Side-chain substitutions in a minibinder against a NIPSNAP domain-containing protein

An arginine on a target helix, its long side chain met by several parts of the binder, was the most distinctive residue of this site. The target was a NIPSNAP domain-containing protein from the Terrabacteria group, possibly a single domain of it, and the binder was a helical miniprotein of 65 residues.

Target sequence: MTTDRVFELRTYYAAPGKLDALHRRFREHTLALFAKHGMELVAFFSPTDEPDRDNALVYVLAFPDRASADQAWDAFRADPEWISVKSASEVDGSLTERVESVFLSPTDYSPLR

Starting binder sequence: SLIEAFVASFPTDQEKIAEKMKLSAELRRLEREAARSGGGSPAMQARMAELRRINAVFREALLNN

The predicted pose of the binder on its target:
Amino acid sequence: MTTDRVFELRTYYAAPGKLDALHRRFREHTLALFAKHGMELVAFFSPTDEPDRDNALVYVLAFPDRASADQAWDAFRADPEWISVKSASEVDGSLTERVESVFLSPTDYSPLR
Amino acid sequence: SLIEAFVASFPTDQEKIAEKMKLSAELRRLEREAARSGGGSPAMQARMAELRRINAVFREALLNN
């Protein structure tokens, strides 16, 4: 039996005026740090319609299994490089006001597995 | 809940991260032992279930990290 990857769909709602800074942190730092910790980069999106137009970043990561996801996030959050980047980017307040996350298994008809 | 209060008792994100990692290590250790012993004792199973609930609350509290 083939074991499918686990996906995580995340939505970052930017703090007022912080969306560009959030994108810059992802572009310049976060994606590389995800890869460093074995967090597979699947897709990154901007909502096109209201109410979330211009105020959210939506993205998908993949992991070998649910336990690996937890371990990767723990390692990412504890990484001194990430701690430094987050602290420096948030001297004037958090870049996000809310984050949502859901873990997903692909259906048998999903082209993305 | 008591778990929510426990997690909130770690006032900084760094303190929450450290505690979550400690409890995650305990959970992994118990899971390995349970696998070697056919699922572990009822006490081990109860502790593993508790740790999974605590880790879920830590995860929610740390979503911005």

That arginine, Arg77, shared its helix with the target's Asp70, Asp74 and Ala78. The binder's second helix lay against these residues, while its third helix and C-terminal tail reached toward the neighbouring strands and a loop. All structures and outcomes here were computed, so they describe predicted interface quality and rest on no experiment. Each mutant was made from and compared with the parent sequence, meaning the best design up to that point.

Mutant 1. Arg59→Lys changed a third-helix residue that formed a salt bridge with the target's Glu8, hydrogen-bonded to its Ser101 and rested on its Phe103, near the like charge of target Arg66. The mutant ranked lower and was dropped. Lysine kept the Ser101 and Phe103 contacts but lost the salt bridge, probably because it has less reach, and it gained no new contact in exchange.

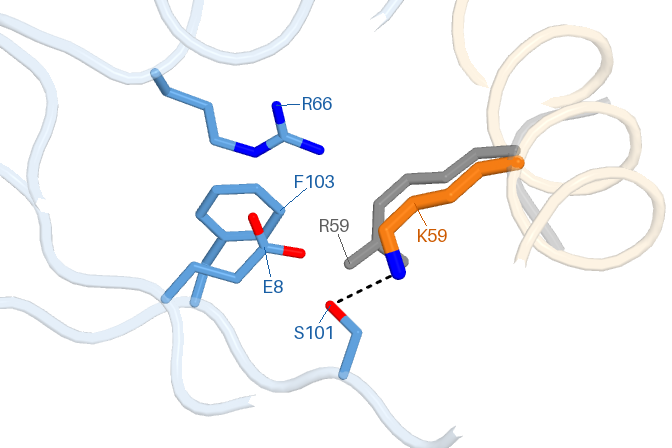
Arg59→Lys, with the old side chain in gray, the new one in orange, and target Glu8, Arg66, Ser101 and Phe103 in blue. The close-ups each come from a single predicted structure, whose polar contacts are dashed; the description keeps to bonds found in a majority of the models.

Mutant 2. Lys22→Arg altered a second-helix position with no lasting contact with the target. The substitution was predicted to be tolerated, and the parent sequence stayed. Arginine found no partner either, as might be expected of an exchange that preserved charge outside the interface.

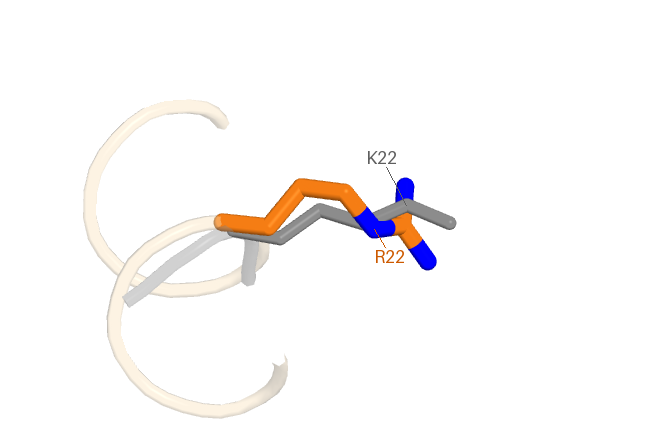
Lys22→Arg, with no target residue near enough to be drawn.

Mutant 3. Ile17→Leu replaced a second-helix residue that lay against target Arg77 and Ala78. The predicted effect was positive, and this became the parent sequence. Leucine kept those contacts and also reached target Asp74. Elsewhere, binder Asn55 gained a hydrogen bond to target Asp70 and binder Asn65 a backbone hydrogen bond with Arg77. Binder Lys20 no longer sat near the like charge of Arg77, while binder Ser24 lost its bond to Asp74. Moving the side-chain branch one carbon outward may have let the helices settle together better.

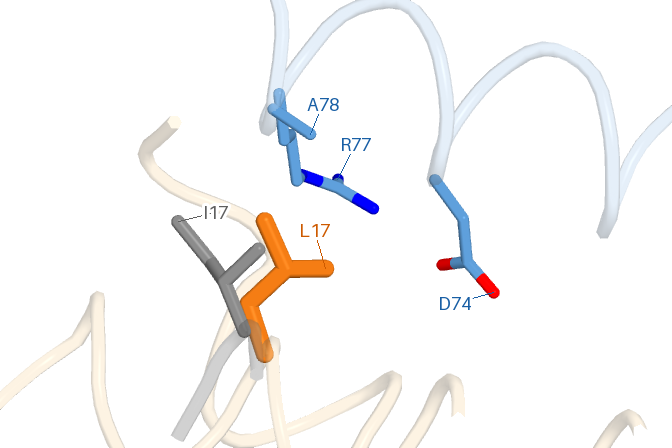
Ile17→Leu beside target Asp74, Arg77 and Ala78.

Mutant 4. Asn64→Tyr enlarged a tail residue that, in this parent sequence, only grazed target Lys86, Thr96 and Val99. It was predicted to be damaging and was not kept. Tyrosine leaned on Val99, but backbone hydrogen bonds were lost between binder Leu63 and target Arg10, and between binder Asn65 and target Arg77. Making room for the ring probably displaced the tail.

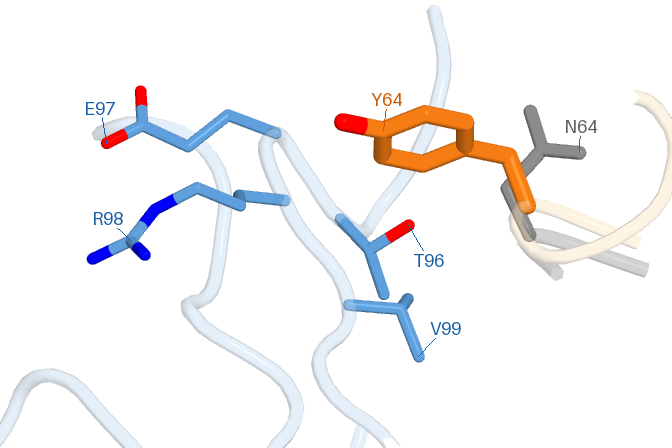
Asn64→Tyr with target Thr96, Glu97, Arg98 and Val99.

Mutant 5. Leu17→Phe/Lys20→Thr changed neighbouring turns of the second helix. The leucine had touched target Asp74, Arg77 and Ala78, and the lysine had formed salt bridges with target Asp70 and Asp74. The mutant ranked far lower and was discarded. It could not be placed reliably on the target, so no new contacts could be read. Crowding by the ring, removal of the positive charge, or both could have been responsible.

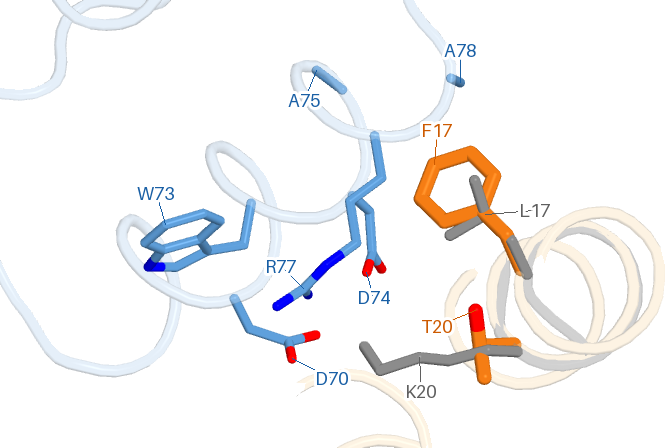
Leu17→Phe/Lys20→Thr laid onto the pose of the parent sequence, near target Asp70, Trp73, Asp74, Arg77 and Ala78.

Mutant 6. Asn65→Ser shortened the binder's terminal residue, which had a backbone hydrogen bond with target Arg77. This substitution was predicted to be advantageous and was carried forward. Serine hydrogen-bonded to Arg77 and made a backbone hydrogen bond with target Trp82, while binder Asn64 gained a bond to the backbone of target Thr96. A smaller polar side chain seemed to let the tail fit more closely.

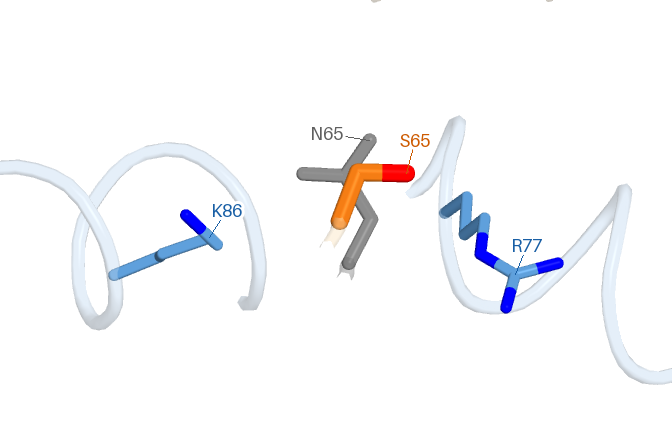
Asn65→Ser next to target Arg77 and Lys86.

Mutant 7. Leu17→Asn/Asn64→His replaced the leucine lying on target Asp74, Arg77 and Ala78, along with the asparagine that bonded to target Thr96 and touched target Val99. The ranking was essentially unchanged, so the parent sequence was retained. Binder Asn17 lay against Arg77 and hydrogen-bonded to it and to the Asp74 backbone, whereas binder His64 made only glancing contact. Binder Leu62 lost its backbone bond with Arg77, and binder Lys20 came near that like charge. New polar bonds may have offset the losses, although neither substitution was tested alone.

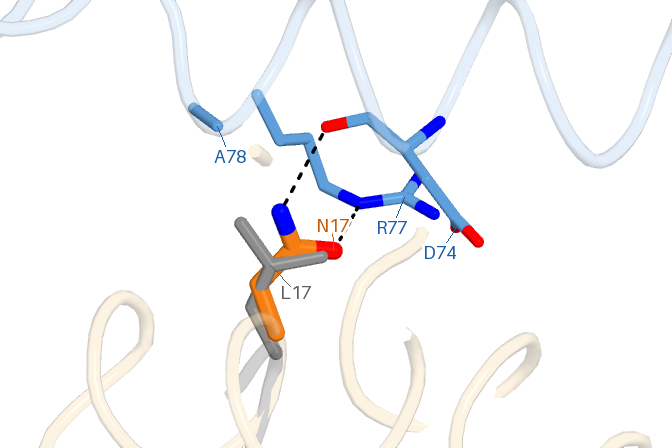
The Leu17→Asn substitution with target Asp74, Arg77 and Ala78.

Mutant 8. Leu17→Ile/Met21→Tyr restored the original isoleucine and put a ring one turn along the helix. Both outgoing residues had touched target Asp74 and Ala78, and the leucine also met target Arg77. The predicted effect was strongly negative, and neither change was kept. Isoleucine no longer reached Asp74, tyrosine kept methionine's partners, and binder Ser24 regained its bond to Asp74. Undoing mutant 3 probably explained part of the drop, and the rigid tyrosine may have added to it.

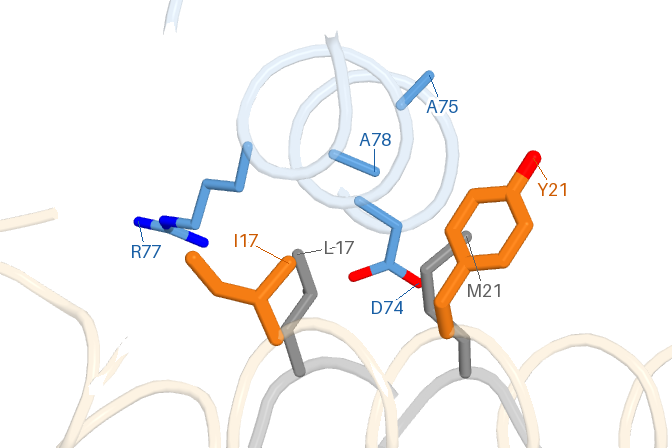
Leu17→Ile/Met21→Tyr facing target Asp74, Ala75, Arg77 and Ala78.

Mutant 9. Lys20→Tyr/Leu62→Asp exchanged the lysine paired with target Asp70 and Asp74, and a third-helix leucine that lay along target Arg77 and had a backbone hydrogen bond with it. The pair was predicted to be severely damaging and was set aside. No dependable binding arrangement emerged. Charge pairing and a nonpolar contact had been removed together, so their shares in the result could not be separated here.

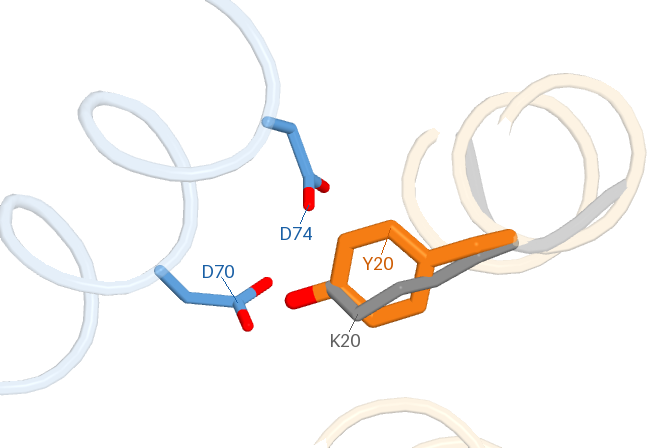
Lys20→Tyr laid onto the pose of the parent sequence, with target Asp70 and Asp74.

Mutant 10. Leu62→Tyr/Ser65→Trp put aromatic rings at positions that both contacted target Arg77, the serine also having a backbone bond with target Trp82. This mutant ranked far below the parent sequence, which stayed in place. Its position on the target was left uncertain. The space around Arg77 may have been too tight for one or both rings.

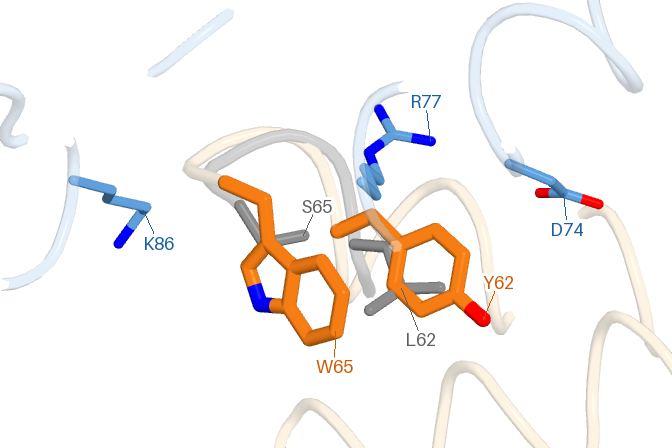
Leu62→Tyr/Ser65→Trp with target Asp74, Arg77 and Lys86.

Mutant 11. Arg32→Ala trimmed a second-helix side chain that had no persistent partner on the target. The predicted effect was neutral, and the substitution was not adopted. Alanine also stayed clear of the target, suggesting that neither length nor charge mattered much at this position.

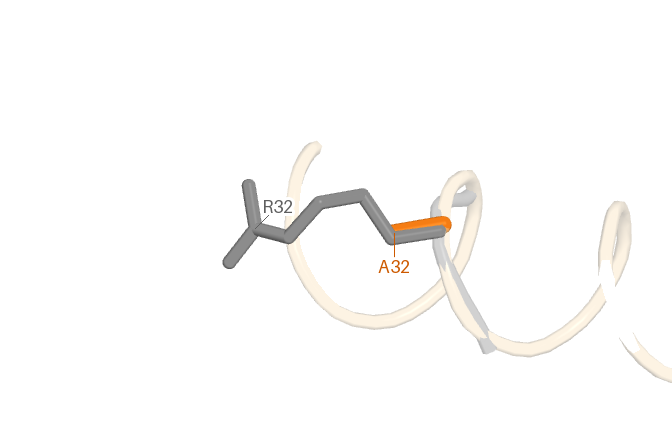
Arg32→Ala, with no target residue within drawing distance.

Mutant 12. Met48→Ile/Arg52→Glu changed two third-helix residues, neither in regular contact with the target. The mutant ranked higher, and both substitutions entered the parent sequence. The new side chains made no stable target contacts either, so the contacts did not explain the gain. An effect on the binder's own packing or overall charge was possible, but neither substitution could be credited separately.

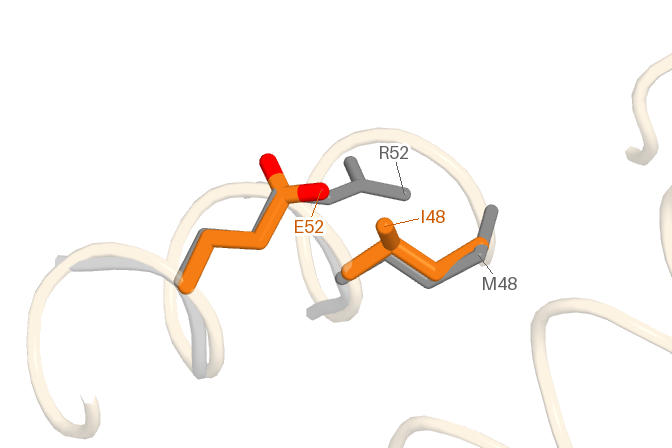
Met48→Ile/Arg52→Glu, with no target residue close enough to appear.

Mutant 13. Asn55→Tyr replaced the third-helix residue that hydrogen-bonded to target Asp70. A large negative effect was predicted, and asparagine was retained. Tyrosine rested against Asp70 without that bond. Binder Lys20 lost its salt bridge to Asp70 and its packing against target Asp74, and now sat near the like charge of target Arg77. Binder Met21 also lost touch with target Ala78. The ring appeared to disturb the whole arrangement around the aspartates.

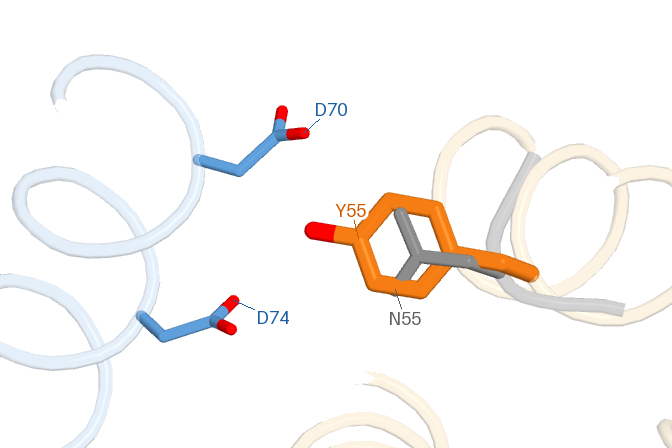
Asn55→Tyr beside target Asp70 and Asp74.

Mutant 14. Ser65→Glu placed an acidic side chain where serine had hydrogen-bonded to target Arg77. It ranked lower and went no further. Glutamate formed a salt bridge with target Arg25 and touched target Trp82 and Lys86, but it also approached the like charge of target Glu90. Meanwhile binder Asn64 lost its hold on target Thr96 and Val99. The new salt bridge probably did not repay the repulsion and the neighbour's lost contacts.

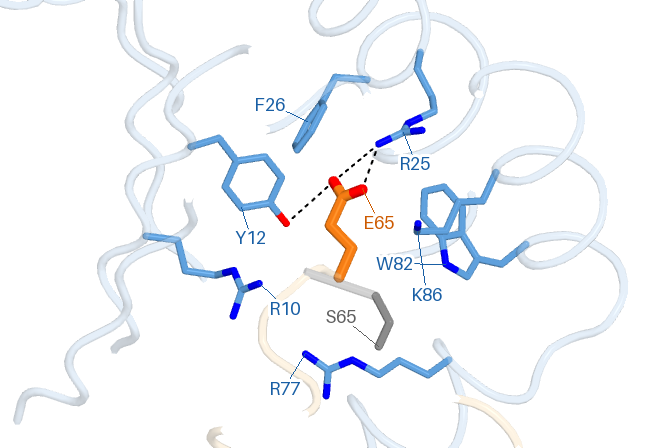
Ser65→Glu among target residues including Arg25, Arg77, Trp82 and Lys86.

Mutant 15. Met21→Gln introduced a polar side chain of similar length where methionine lay against target Asp74 and Ala78. The change was predicted to be damaging, leaving the parent sequence as it was. Glutamine touched Asp74 but not Ala78. Its amide was likely a poorer partner for alanine's methyl group than the nonpolar end of methionine.

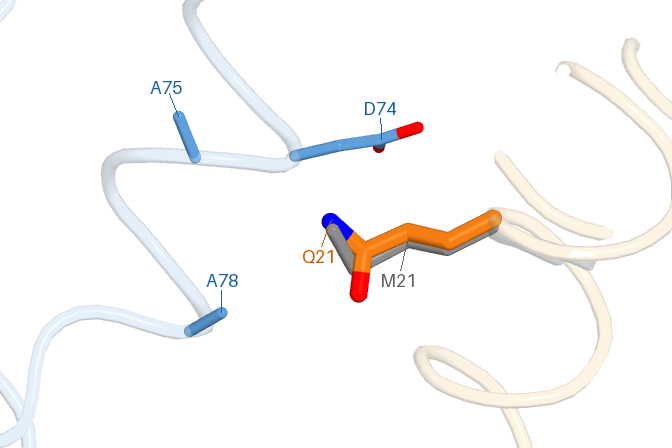
Met21→Gln opposite target Asp74, Ala75 and Ala78.

Mutant 16. Leu62→Gln exchanged the leucine that met target Arg77 through packing and a backbone hydrogen bond. The mutant ranked much lower and was rejected. Glutamine kept both interactions, and binder Arg59 gained a salt bridge with target Asp70. However, the binder's Met21 and Arg28 parted from target Ala78 and Gln71 respectively, and its Asn64 lost the bond to the backbone of target Thr96. Leucine against the hydrocarbon stem of Arg77 may have helped position the binder as a whole.

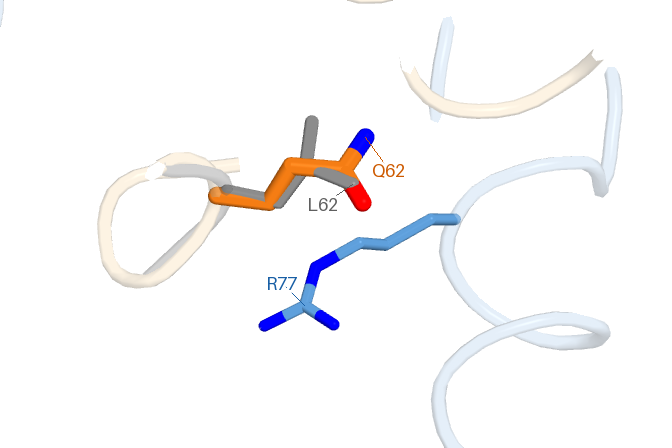
Leu62→Gln alongside target Arg77.

Mutant 17. Arg59→Phe removed the arginine that paired with target Glu8, bonded to target Ser101 and touched target Phe103, close to the target's positive Arg66. It was predicted to be tolerated but offered no clear gain, so arginine stayed. Phenylalanine gave up the polar interactions and nestled against target Trp73 and Phe103. Aromatic packing and relief from charge repulsion plausibly made up for the salt bridge, which the lysine of mutant 1 had lost without gaining any packing.

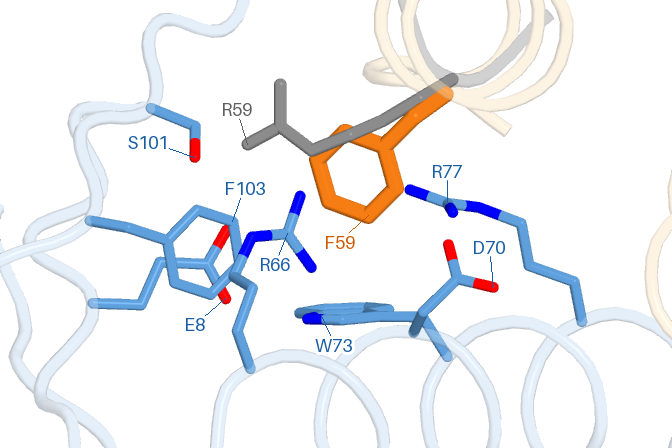
Arg59→Phe among target residues including Glu8, Arg66, Trp73, Ser101 and Phe103.

Mutant 18. Leu62→Asp, this time alone, replaced the leucine that lay along target Arg77 and shared a backbone hydrogen bond with it. The predicted effect was strongly negative, and leucine was kept. Aspartate still touched Arg77 and formed a salt bridge with it, but the backbone bond disappeared. Binder Leu63 gained contact with target Ser101 while losing its backbone bond with target Arg10, and binder Asn64 lost its bonds to target Thr96. As with glutamine, a polar side chain seemed unable to stand in for leucine's shape and nonpolar surface, even with a complementary charge.

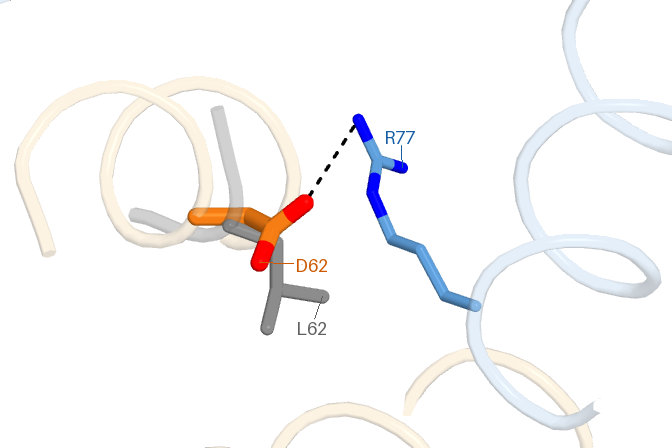
Leu62→Asp alongside target Arg77.

The best design overall was mutant 12, which carried Ile17→Leu/Met48→Ile/Arg52→Glu/Asn65→Ser. It ranked far higher than the starting design, and its interface was predicted with confidence.

Final binder sequence: SLIEAFVASFPTDQEKLAEKMKLSAELRRLEREAARSGGGSPAMQARIAELERINAVFREALLNS

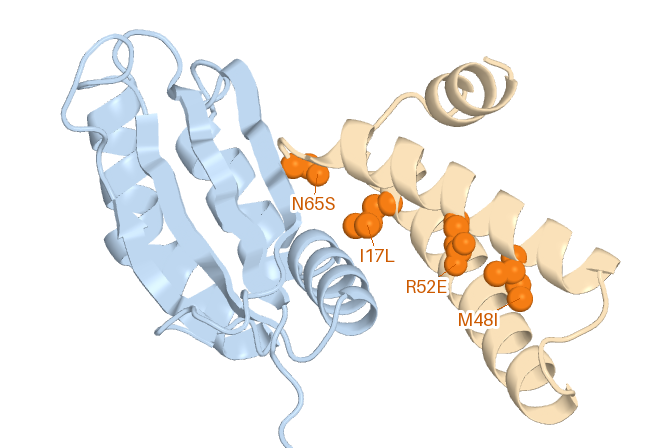
The whole final complex, with the target in pale blue, the binder in pale orange and the side chains that differ from the start as orange spheres.

The predictions favored a binder that covered the target's Arg77 and Ala78 with medium-sized nonpolar side chains: leucine at binder positions 17 and 62, and methionine at 21. Asparagine at 17 was tolerated in a double mutant, whereas glutamine at 21 ranked lower and glutamine or aspartate at 62 far lower. The target's Asp70 and Asp74 were best matched by a positive charge and a compact hydrogen-bond donor, supplied by binder Lys20 and Asn55, although Lys20 was never changed alone. Over the target's strands, binder position 59 accepted either arginine for charge pairing or phenylalanine for aromatic packing, with lysine ranking lower.

At the binder's C-terminus, the favored arrangement had Leu63 and Asn64 holding the target's Arg10, Val99 and Thr96, and a small polar serine at 65 bonding to target Arg77. The predictions argued against tyrosine at binder positions 55 and 64 and, less certainly because they came in double mutants, against aromatic rings at 17, 20, 21, 62 and 65. They also disfavored acidic residues at 62 and 65, where a new salt bridge came at the expense of hydrogen bonds along the tail.